# A workshop walk across one face of a cytochrome

A phenylalanine sits on a helix of our target, a c-type cytochrome from the Pseudomonadota, and it gives the binding site its character: a flat aromatic ring with greasy residues on one side and charged ones on the other. Proteins of this family carry heme and pass electrons. The binder is a 90-residue minibinder that meets this face with two helices and the loop between them. Structures and outcomes alike are computed: each candidate is judged from a predicted model of the complex, and nothing here has been measured.

Target sequence: MIDVRRALFTLIGSNFRPVGDTLQGKIPYDAADIQKRVARVAFLAPQLSEVFPDFSATGETKAKPEIWSKRADFDGKLKDFQTHALALAQVVEKDAGNADAFKAAAAAVGKDCKGCHDDYKSK

Starting binder: SRSRELAAALRRDRARERALKRAVRLSRRDDSDLEELIMMVSVAIALVDQRLERVDANTDPDDVALLRDLRGKLEAIKAEFEAKRAEALS

This is the structural model for those sequences.
């Protein structure tokens, strides 16, 4: 489970990093690439609900034990990320040329990533 | 509760299969996409395998059959991508 959890975060990160870079103005907006990346994140994000079973609280991991002791809060943050990732994919699919809609939806996902990492990921 | 959690997971996995097919459709551009697509399907298969490892005598046989059917479909998708990757490298 911990290896699968690590792979899932790697895939999400590698696909969302270009989205974040576009949001920050580091690279130009590429509608086709953004559509592809956000669709992959929307596929991957729901799987996060499956990679934190109680038996994986022990072992070699960077996940904090508060995930399991504050489970309701962790699950809520995870659901927020999943909801925002789906919304981002829908915005980009429906209106690929709308930079303001993209920026708002992408910022919500980025905030979810940071919020969860600050509370539940050890260095 | 293991059986109940498994049933809920099965319904989510069917939705994930459909979402994967959509992501694949949008991603068919170059060979670098094939490697990531293979990894994405492999993660999904690994999660189904983790559920199959927890199957016991109390598990509903219909739920086991659904898991095996889903795994078979994911393996077929993975094999398609592996074949496309091999073709692109030749």
């Amino acid at each position: 489970m911990i290896d699968v959890r690590r792979a899932l975060f790697t895939l999400i990160g590698s696909n969302f990093r270009p989205v974040g870079d576009t949001l920050q103005g580091k690279i130009p907006y590429d509608a086709a690439d953004i559509q592809k990346r956000v669709a992959r994140v929307a596929f991957l994000a729901p799987q996060l609900s499956e990679v934190f079973p109680d038996f994986s609280a022990t072992g070699e991991t960077k996940a904090k034990p508060e995930i399991w002791s504050k489970r309701a809060d962790f699950d809520g943050k995870l659901k927020d990320f999943q909801t925002h990732a789906l919304a981002l994919a829908q915005v980009v699919e429906k209106d690929a040329g709308n930079a303001d809609a993209f920026k708002a939806a992408a910022a919500a996902v980025g905030k979810d990533c940071k919020g969860c990492h600050d509370d539940y990921k050890s260095k | 509760s293991r059986s109940r959690e498994l049933a809920a997971a099965l319904r989510r996995d069917r939705a994930r299969e459909r979402a994967l097919k959509r992501a694949v459709r949008l991603s068919r551009r170059d060979d670098s996409d094939l490697e990531e697509l293979i990894m994405m399907v492999s993660v999904a298969i690994a999660l189904v395998d983790q559920r199959l490892e927890r199957v016991d005598a109390n598990t509903d046989p219909d739920d086991v059959a659904l898991l095996r059917d889903l795994r078979g479909k994911l393996e077929a998708i993975k094999a398609e991508f592996e074949a496309k990757r091999a073709e692109a490298l030749s």

The phenylalanine is the target's F43. In the starting model, the binder's A19 and L20 (helix 1) and M40 (helix 2) pack against it. Nearby are the target's basic K36 and R40, its acidic E50, and a greasy patch including V4, A7, L8 and L11. Each candidate below changes the running best, and its swaps are carried forward only if it is predicted to do better.

## Between the helices: F43, Q47 and E50

How does the candidate with R16->A, A23->P and A44->L compare with the running best in its affinity for the target?

It falls far short, by prediction, and the starting design stays. On binder helix 1, R16 packs on the target's Q47, hydrogen-bonds to the backbone of P46 and forms a salt bridge with E50, while A23 rests on A39 and R40. A44, on helix 2, only grazes F43 and Q47. The model finds no reliable placement for the candidate, so its new contacts can't be read. Proline fits poorly inside a helix, which makes P23 a plausible culprit, but three swaps arrived together.

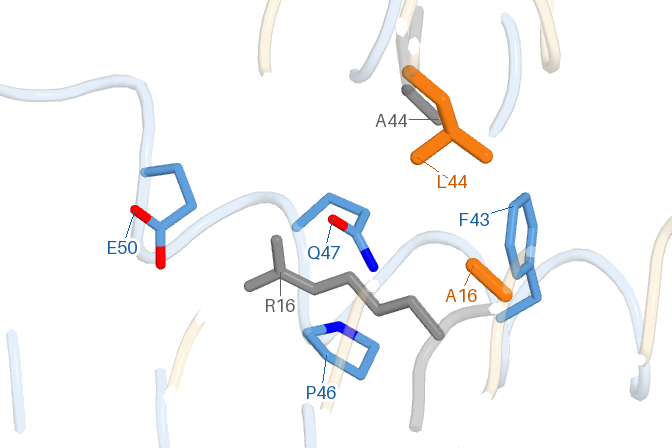
The binder's R16->A and A44->L near the target's F43, P46, Q47 and E50, with old side chains in gray, new ones in orange and target residues in blue. Throughout, dashed lines are the polar contacts of just the one model drawn; only those that persist from model to model count as bonds in the text.

L26->I with R51->Y: keep or toss, binding-wise?

Toss; predicted binding worsens. The binder's L26, late in helix 1, lightly touches the target's Q35, K36 and A39. R51, on helix 2, packs on E50 and pairs with its charge. Tyrosine carries no positive charge, so losing that pairing may be part of the cost. The candidate's pose is too uncertain to show more.

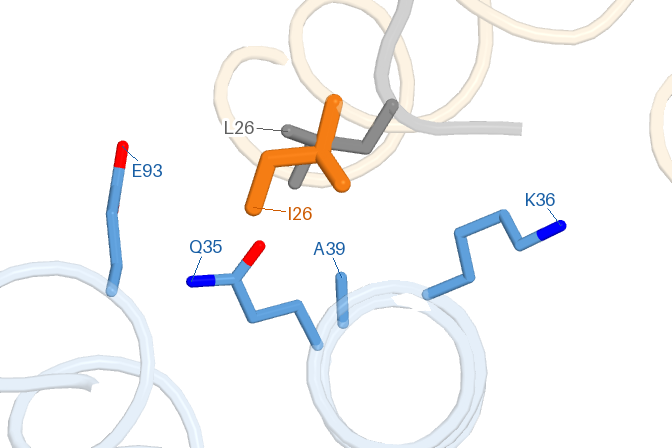
The binder's L26->I beside the target's Q35, K36, A39 and E93.

## The greasy patch: V4, A7 and L8

Would you expect A19->S, V43->I and R51->H to loosen this binder's hold on the target?

No, the hold is predicted to tighten, and all three swaps are carried forward. On helix 2, V43 only brushed the patch; I43 packs on the target's V4, A7 and L8. S19 still rests on F43, and H51 trades the salt bridge with E50 for a hydrogen bond, while the binder's R12 now packs there too. Two contacts disappear: M40 with L11, and L47 with V4. The extra greasy bulk at 43 probably helps, though the swaps weren't separated.

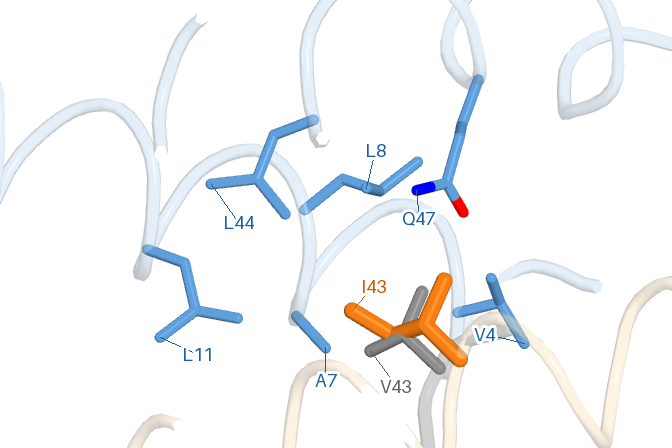
The binder's V43->I against the target's V4, A7, L8, L11, L44 and Q47.

Which direction does affinity for the target move with A23->I, I43->A and L47->E?

Sharply downward, the model predicts, so the running best is unchanged. I43 had been packing on the greasy patch, and the binder's L47, further along helix 2, on the target's M1 and Q47. A23 was sitting against A39 and R40. No trustworthy pose emerges for the new trio. E47 would bring a negative charge to a spot where a greasy side chain had been meeting M1, a likely penalty, but not one that can be isolated here.

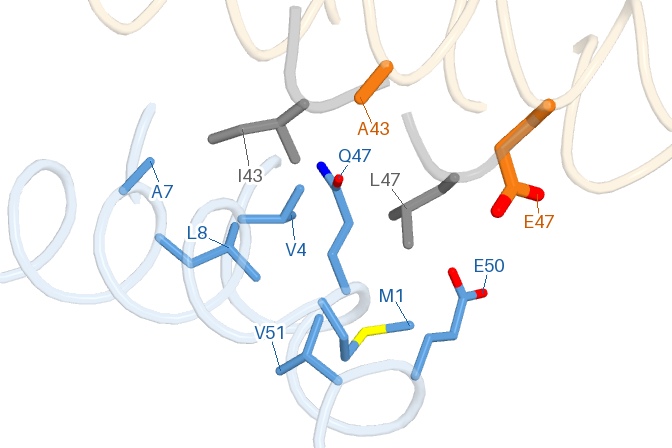
The binder's I43->A and L47->E near the target's M1, V4, A7, L8, Q47, E50 and V51.

## Around the F43 ring

What is the expected effect of R16->N, M40->E and A44->D on binding?

They are expected to diminish it greatly, and the running best stands. In that design the binder's R16 packs on F43 and Q47, hydrogen-bonds to Q47 and pairs with E50. M40 packs on the target's R40 and F43, and A44 lightly touches F43 and Q47. The candidate can't be placed with confidence. Two new acids beside a greasy ring are probably unwelcome, even with the target's R40 near enough to attract one of them.

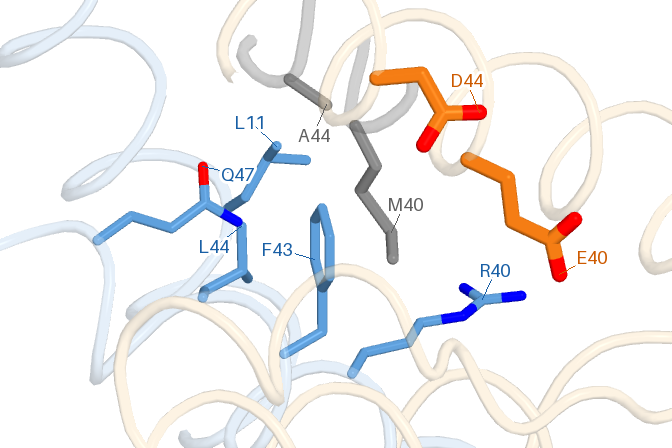
The binder's M40->E and A44->D, laid onto the earlier design's pose, near the target's L11, R40, F43, L44 and Q47.

Is binding preserved in the candidate with R16->Q, A23->G and S27->E?

No, it is predicted to be much reduced, and nothing is carried forward. A23 packs on the target's A39 and R40, and S27, in the binder's loop, hydrogen-bonds to R40. On charge alone, E27 might have suited that basic neighbor, yet the combined candidate gets no dependable pose. Glycine makes helices more flexible, so G23 may contribute to the loss.

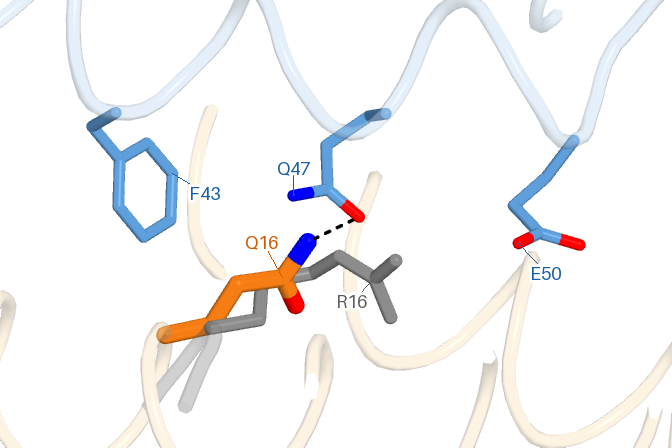
The binder's R16->Q near the target's F43, Q47 and E50.

How does the candidate with S19->V, L20->Y and Q50->M measure up to the running best in predicted affinity?

It falls far short, so the running best remains. S19 and L20 both lie against the target's F43 from helix 1, while Q50, on helix 2, packs on M1. Where those contacts go is unclear, because the model can't settle the complex. Tyrosine is larger than leucine and adds a polar group, so Y20 may fit poorly against the ring; V19 and M50 can't be cleared either.

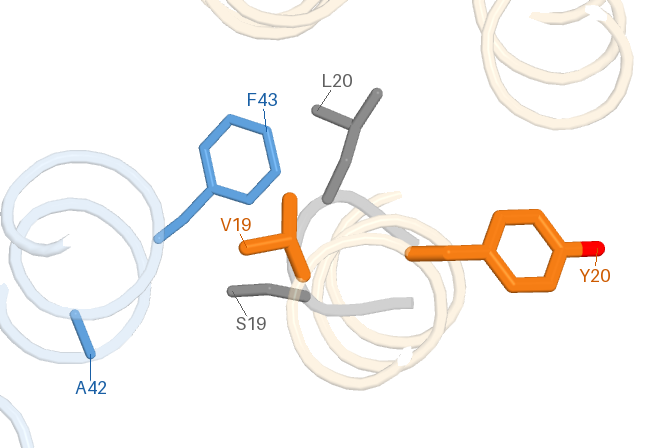
The binder's S19->V and L20->Y near the target's A42 and F43.

R16->Y, S19->I and I43->Q: keep or toss?

Toss; binding is predicted to worsen badly. The swaps touch three places at once: R16's contacts with F43, Q47 and E50, S19's contact with F43, and I43's packing on V4, A7 and L8. None can be traced in the candidate, whose pose is unreliable. A polar glutamine facing the greasy patch is a likely part of the trouble.

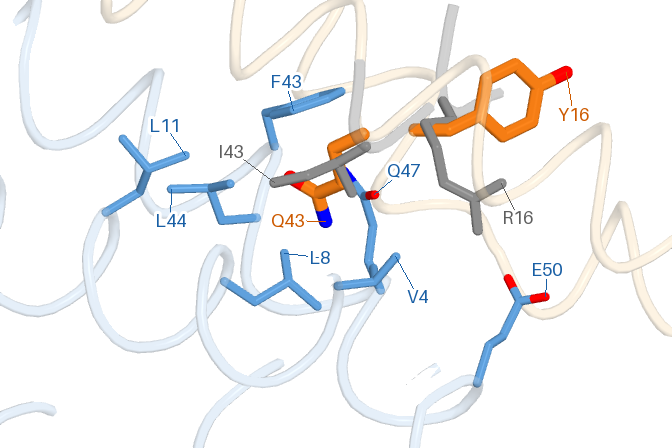
The binder's I43->Q and R16->Y, laid onto the earlier design's pose, near the target's V4, L8, L11, F43, L44, Q47 and E50.

## The basic corner: K36 and R40

Would you expect L26->W, D33->Q and M40->F to loosen the hold?

Yes, by a large margin in the prediction, and the running best is kept. D33, on binder helix 2, forms salt bridges with the target's K36 and R40. L26 skims the same corner, and M40 packs on R40 and F43. The candidate has no well-determined pose. Glutamine is neutral and can't replace D33's charge, which probably hurts, though two bulky aromatics came with it.

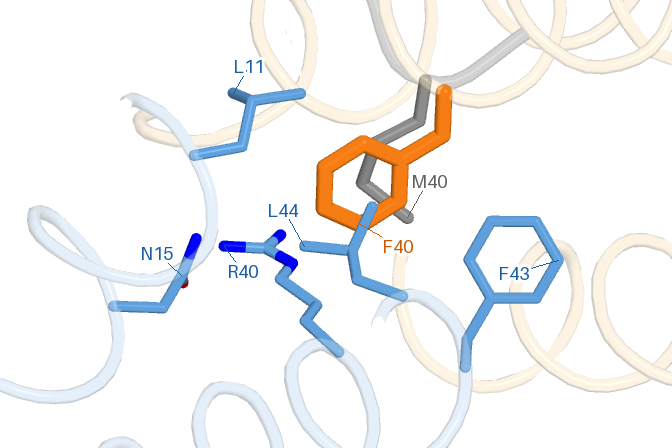
The binder's M40->F near the target's L11, N15, R40, F43 and L44.

Which way does predicted affinity move with R22->E and L26->A?

Nowhere; it stays about the same, and the running best is retained without these swaps. R22, on helix 1, only just met the target's E93, and E22 has no steady contact. A26 keeps the same faint touch on Q35, K36 and A39 that L26 had. Elsewhere, I43 loses its packing on A7. With so little contact at either position to begin with, a small effect seems reasonable.

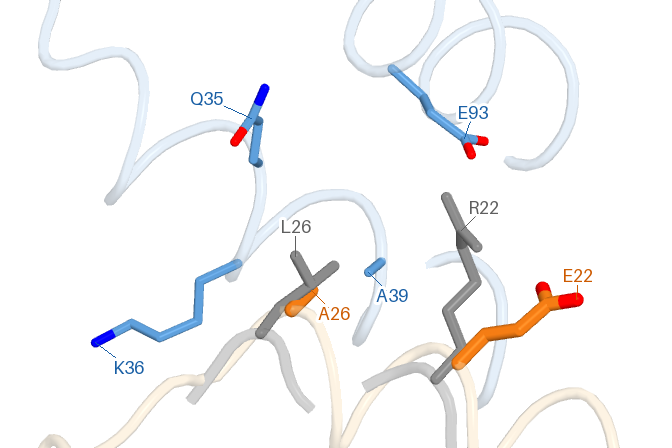
The binder's L26->A and R22->E near the target's Q35, K36, A39 and E93.

What should we expect R12->F, I43->V and L47->H to do to binding?

They are expected to diminish it, so the running best holds. R12, on helix 1, had packed on the target's E50 and paired with its charge; F12 packs on P46 and Q47 instead. V43 reaches only L8, where I43 also met V4 and A7. H47 keeps Q47 but loses M1. L26 does gain packing on K36. Losing the charge pairing with E50 is one likely cost, alongside the thinner greasy contact.

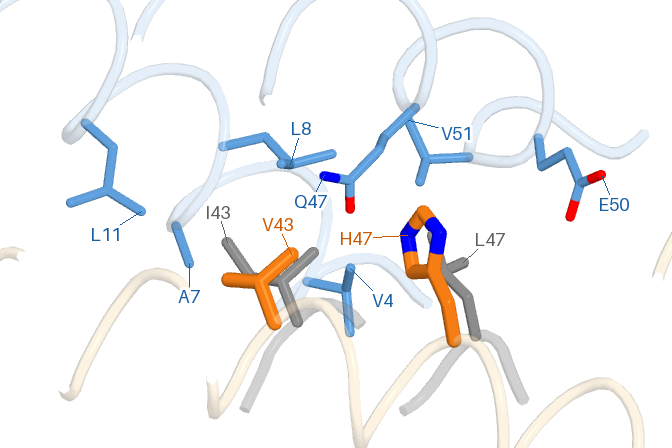
The binder's I43->V and L47->H near the target's V4, A7, L8, L11, Q47, E50 and V51.

Is binding preserved with S19->D, R22->L and D33->I?

No, it is predicted to drop far, and the running best continues. S19 had rested on F43, R22 had barely met E93, and D33 had bridged to both K36 and R40. The new arrangement can't be modelled with confidence. Isoleucine has no charge to offer the two basic residues, a probable weakness, though D19 beside the ring could matter as well.

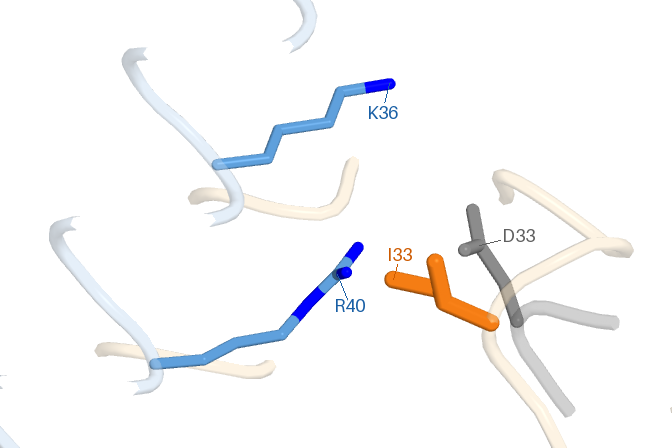
The binder's D33->I near the target's K36 and R40.

## Around L11, N15 and R40

How does the candidate with R16->A and E36->D compare with the running best in predicted affinity?

It outperforms it by a wide margin, and both swaps are carried forward. D36, on helix 2, keeps everything E36 had: packing on the target's L11, a hydrogen bond to N15 and a salt bridge with R40. A16, by contrast, gives up R16's bonds to Q47 and E50 and just grazes F43. L26 and D33 gain packing on K36. These contacts don't fully explain so large a gain, and the two swaps can't be credited separately.

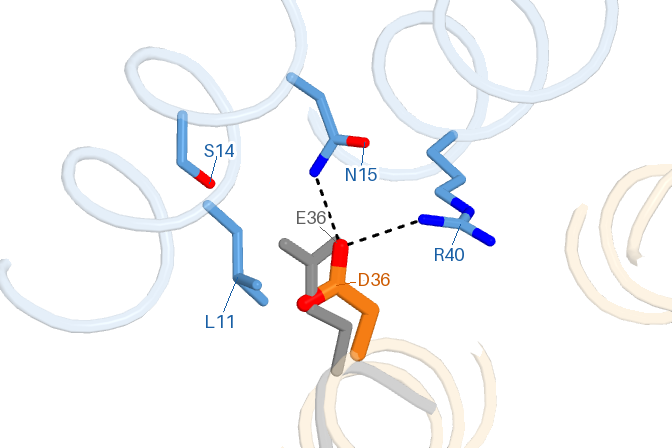
The binder's E36->D near the target's L11, S14, N15 and R40.

D36->Q, I43->W and A46->M: keep or toss?

Toss; predicted binding worsens greatly. D36 was holding L11, N15 and R40, I43 was packing on A7 and L8, and A46 was only touching V4. The candidate's placement is too doubtful to say what replaces them. Tryptophan is much bulkier than isoleucine and may crowd the patch, but neutral Q36 is also under suspicion.

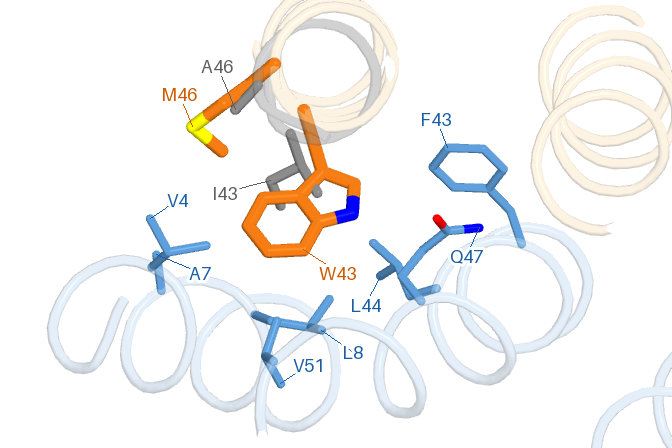
The binder's I43->W and A46->M near the target's V4, A7, L8, F43, L44, Q47 and V51.

## Back to F43, from both helices

Would you expect A23->T, A44->P and H51->A to loosen the binder's hold?

Yes, considerably, according to the prediction, and the running best stays put. T23 keeps R40 but loses A39, P44 packs on F43, and A51 drops the hydrogen bond to E50. S27 gains K36 and M40 gains L11, yet S19 loses F43, L26 loses K36, and D36 loses its hydrogen bond to N15. A proline within helix 2 may well disturb these neighbors.

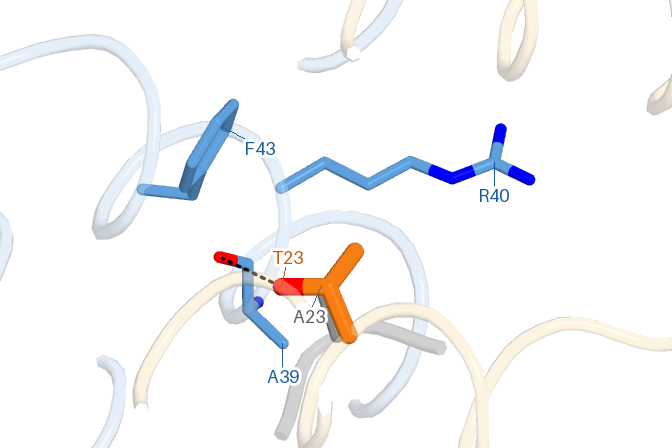
The binder's A23->T near the target's A39, R40 and F43.

Which direction does predicted affinity take with L20->G and I43->R?

Steeply downward, leaving the running best in place. L20 had packed on F43, and I43 on A7 and L8. No firm pose is available for the pair. Glycine has no side chain to set against the ring, and arginine brings charge to a greasy patch; either could be costly.

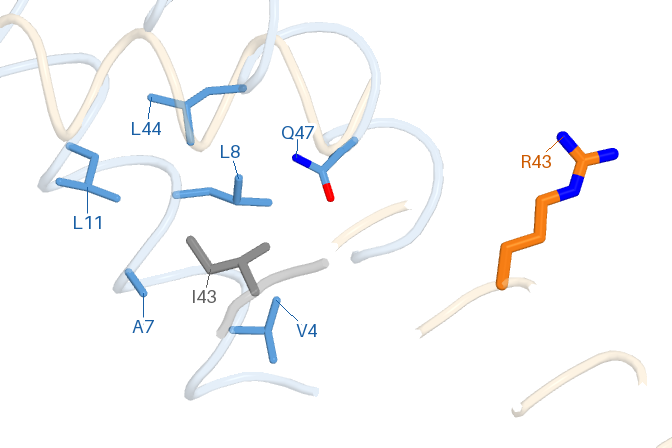
The binder's I43->R, laid onto the earlier design's pose, near the target's V4, A7, L8, L11, L44 and Q47.

What is the expected effect of K21->M, A44->L and A57->E?

They are expected to enhance binding, and all three are carried forward. On helix 2, A44 only brushed F43 and Q47, whereas L44 packs on F43. Position 21, on helix 1, and position 57, in a loop, have no steady target contact before or after. More greasy contact with the ring is the likeliest visible reason, though the other two swaps can't be ruled out.

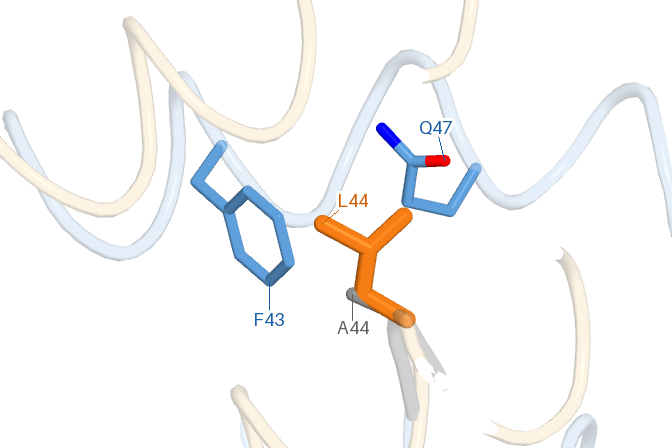
The binder's A44->L near the target's F43 and Q47.

## The whole interface

That candidate is the overall best, predicted to bind far better than the starting design. It differs by R16->A, A19->S, K21->M, E36->D, V43->I, A44->L, R51->H and A57->E.

Final binder: SRSRELAAALRRDRAAERSLMRAVRLSRRDDSDLEDLIMMVSILIALVDQHLERVDENTDPDDVALLRDLRGKLEAIKAEFEAKRAEALS

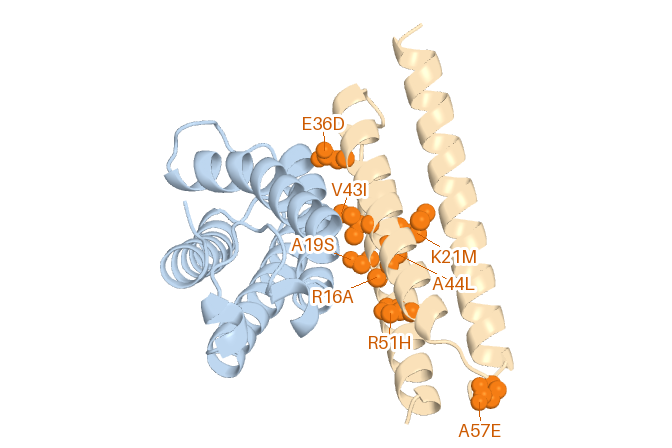
The whole final complex, with the target in pale blue, the binder in pale orange and the side chains that differ from the start as orange spheres.

## What this target wants from a binder

For the ring of F43, the predictions favor greasy side chains at binder positions 20, 40 and 44, with something small at 19. Leucine at 44 appears in both a losing and a winning candidate, so its company matters. Acids at 40 or 44 and proline at 44 are best avoided.

For the greasy patch, they favor isoleucine at 43. Alanine, valine, glutamine, tryptophan and arginine there all came in losing combinations. Leucine at 47 also looks worth keeping over glutamate or histidine.

For K36 and R40, they favor acids at 33 and 36, where aspartate serves both positions in the final model. Alanine at 23 is the safest choice: proline, isoleucine, glycine and threonine each appeared only in losing candidates.

For E50, arginine at 12 and histidine at 51 supply the contacts, and arginine at 16 proves dispensable. Positions 22 and 26 seem more forgiving, at least for the mild pair tried together. Most swaps came in groups, so these are leanings to test one at a time, not settled rules.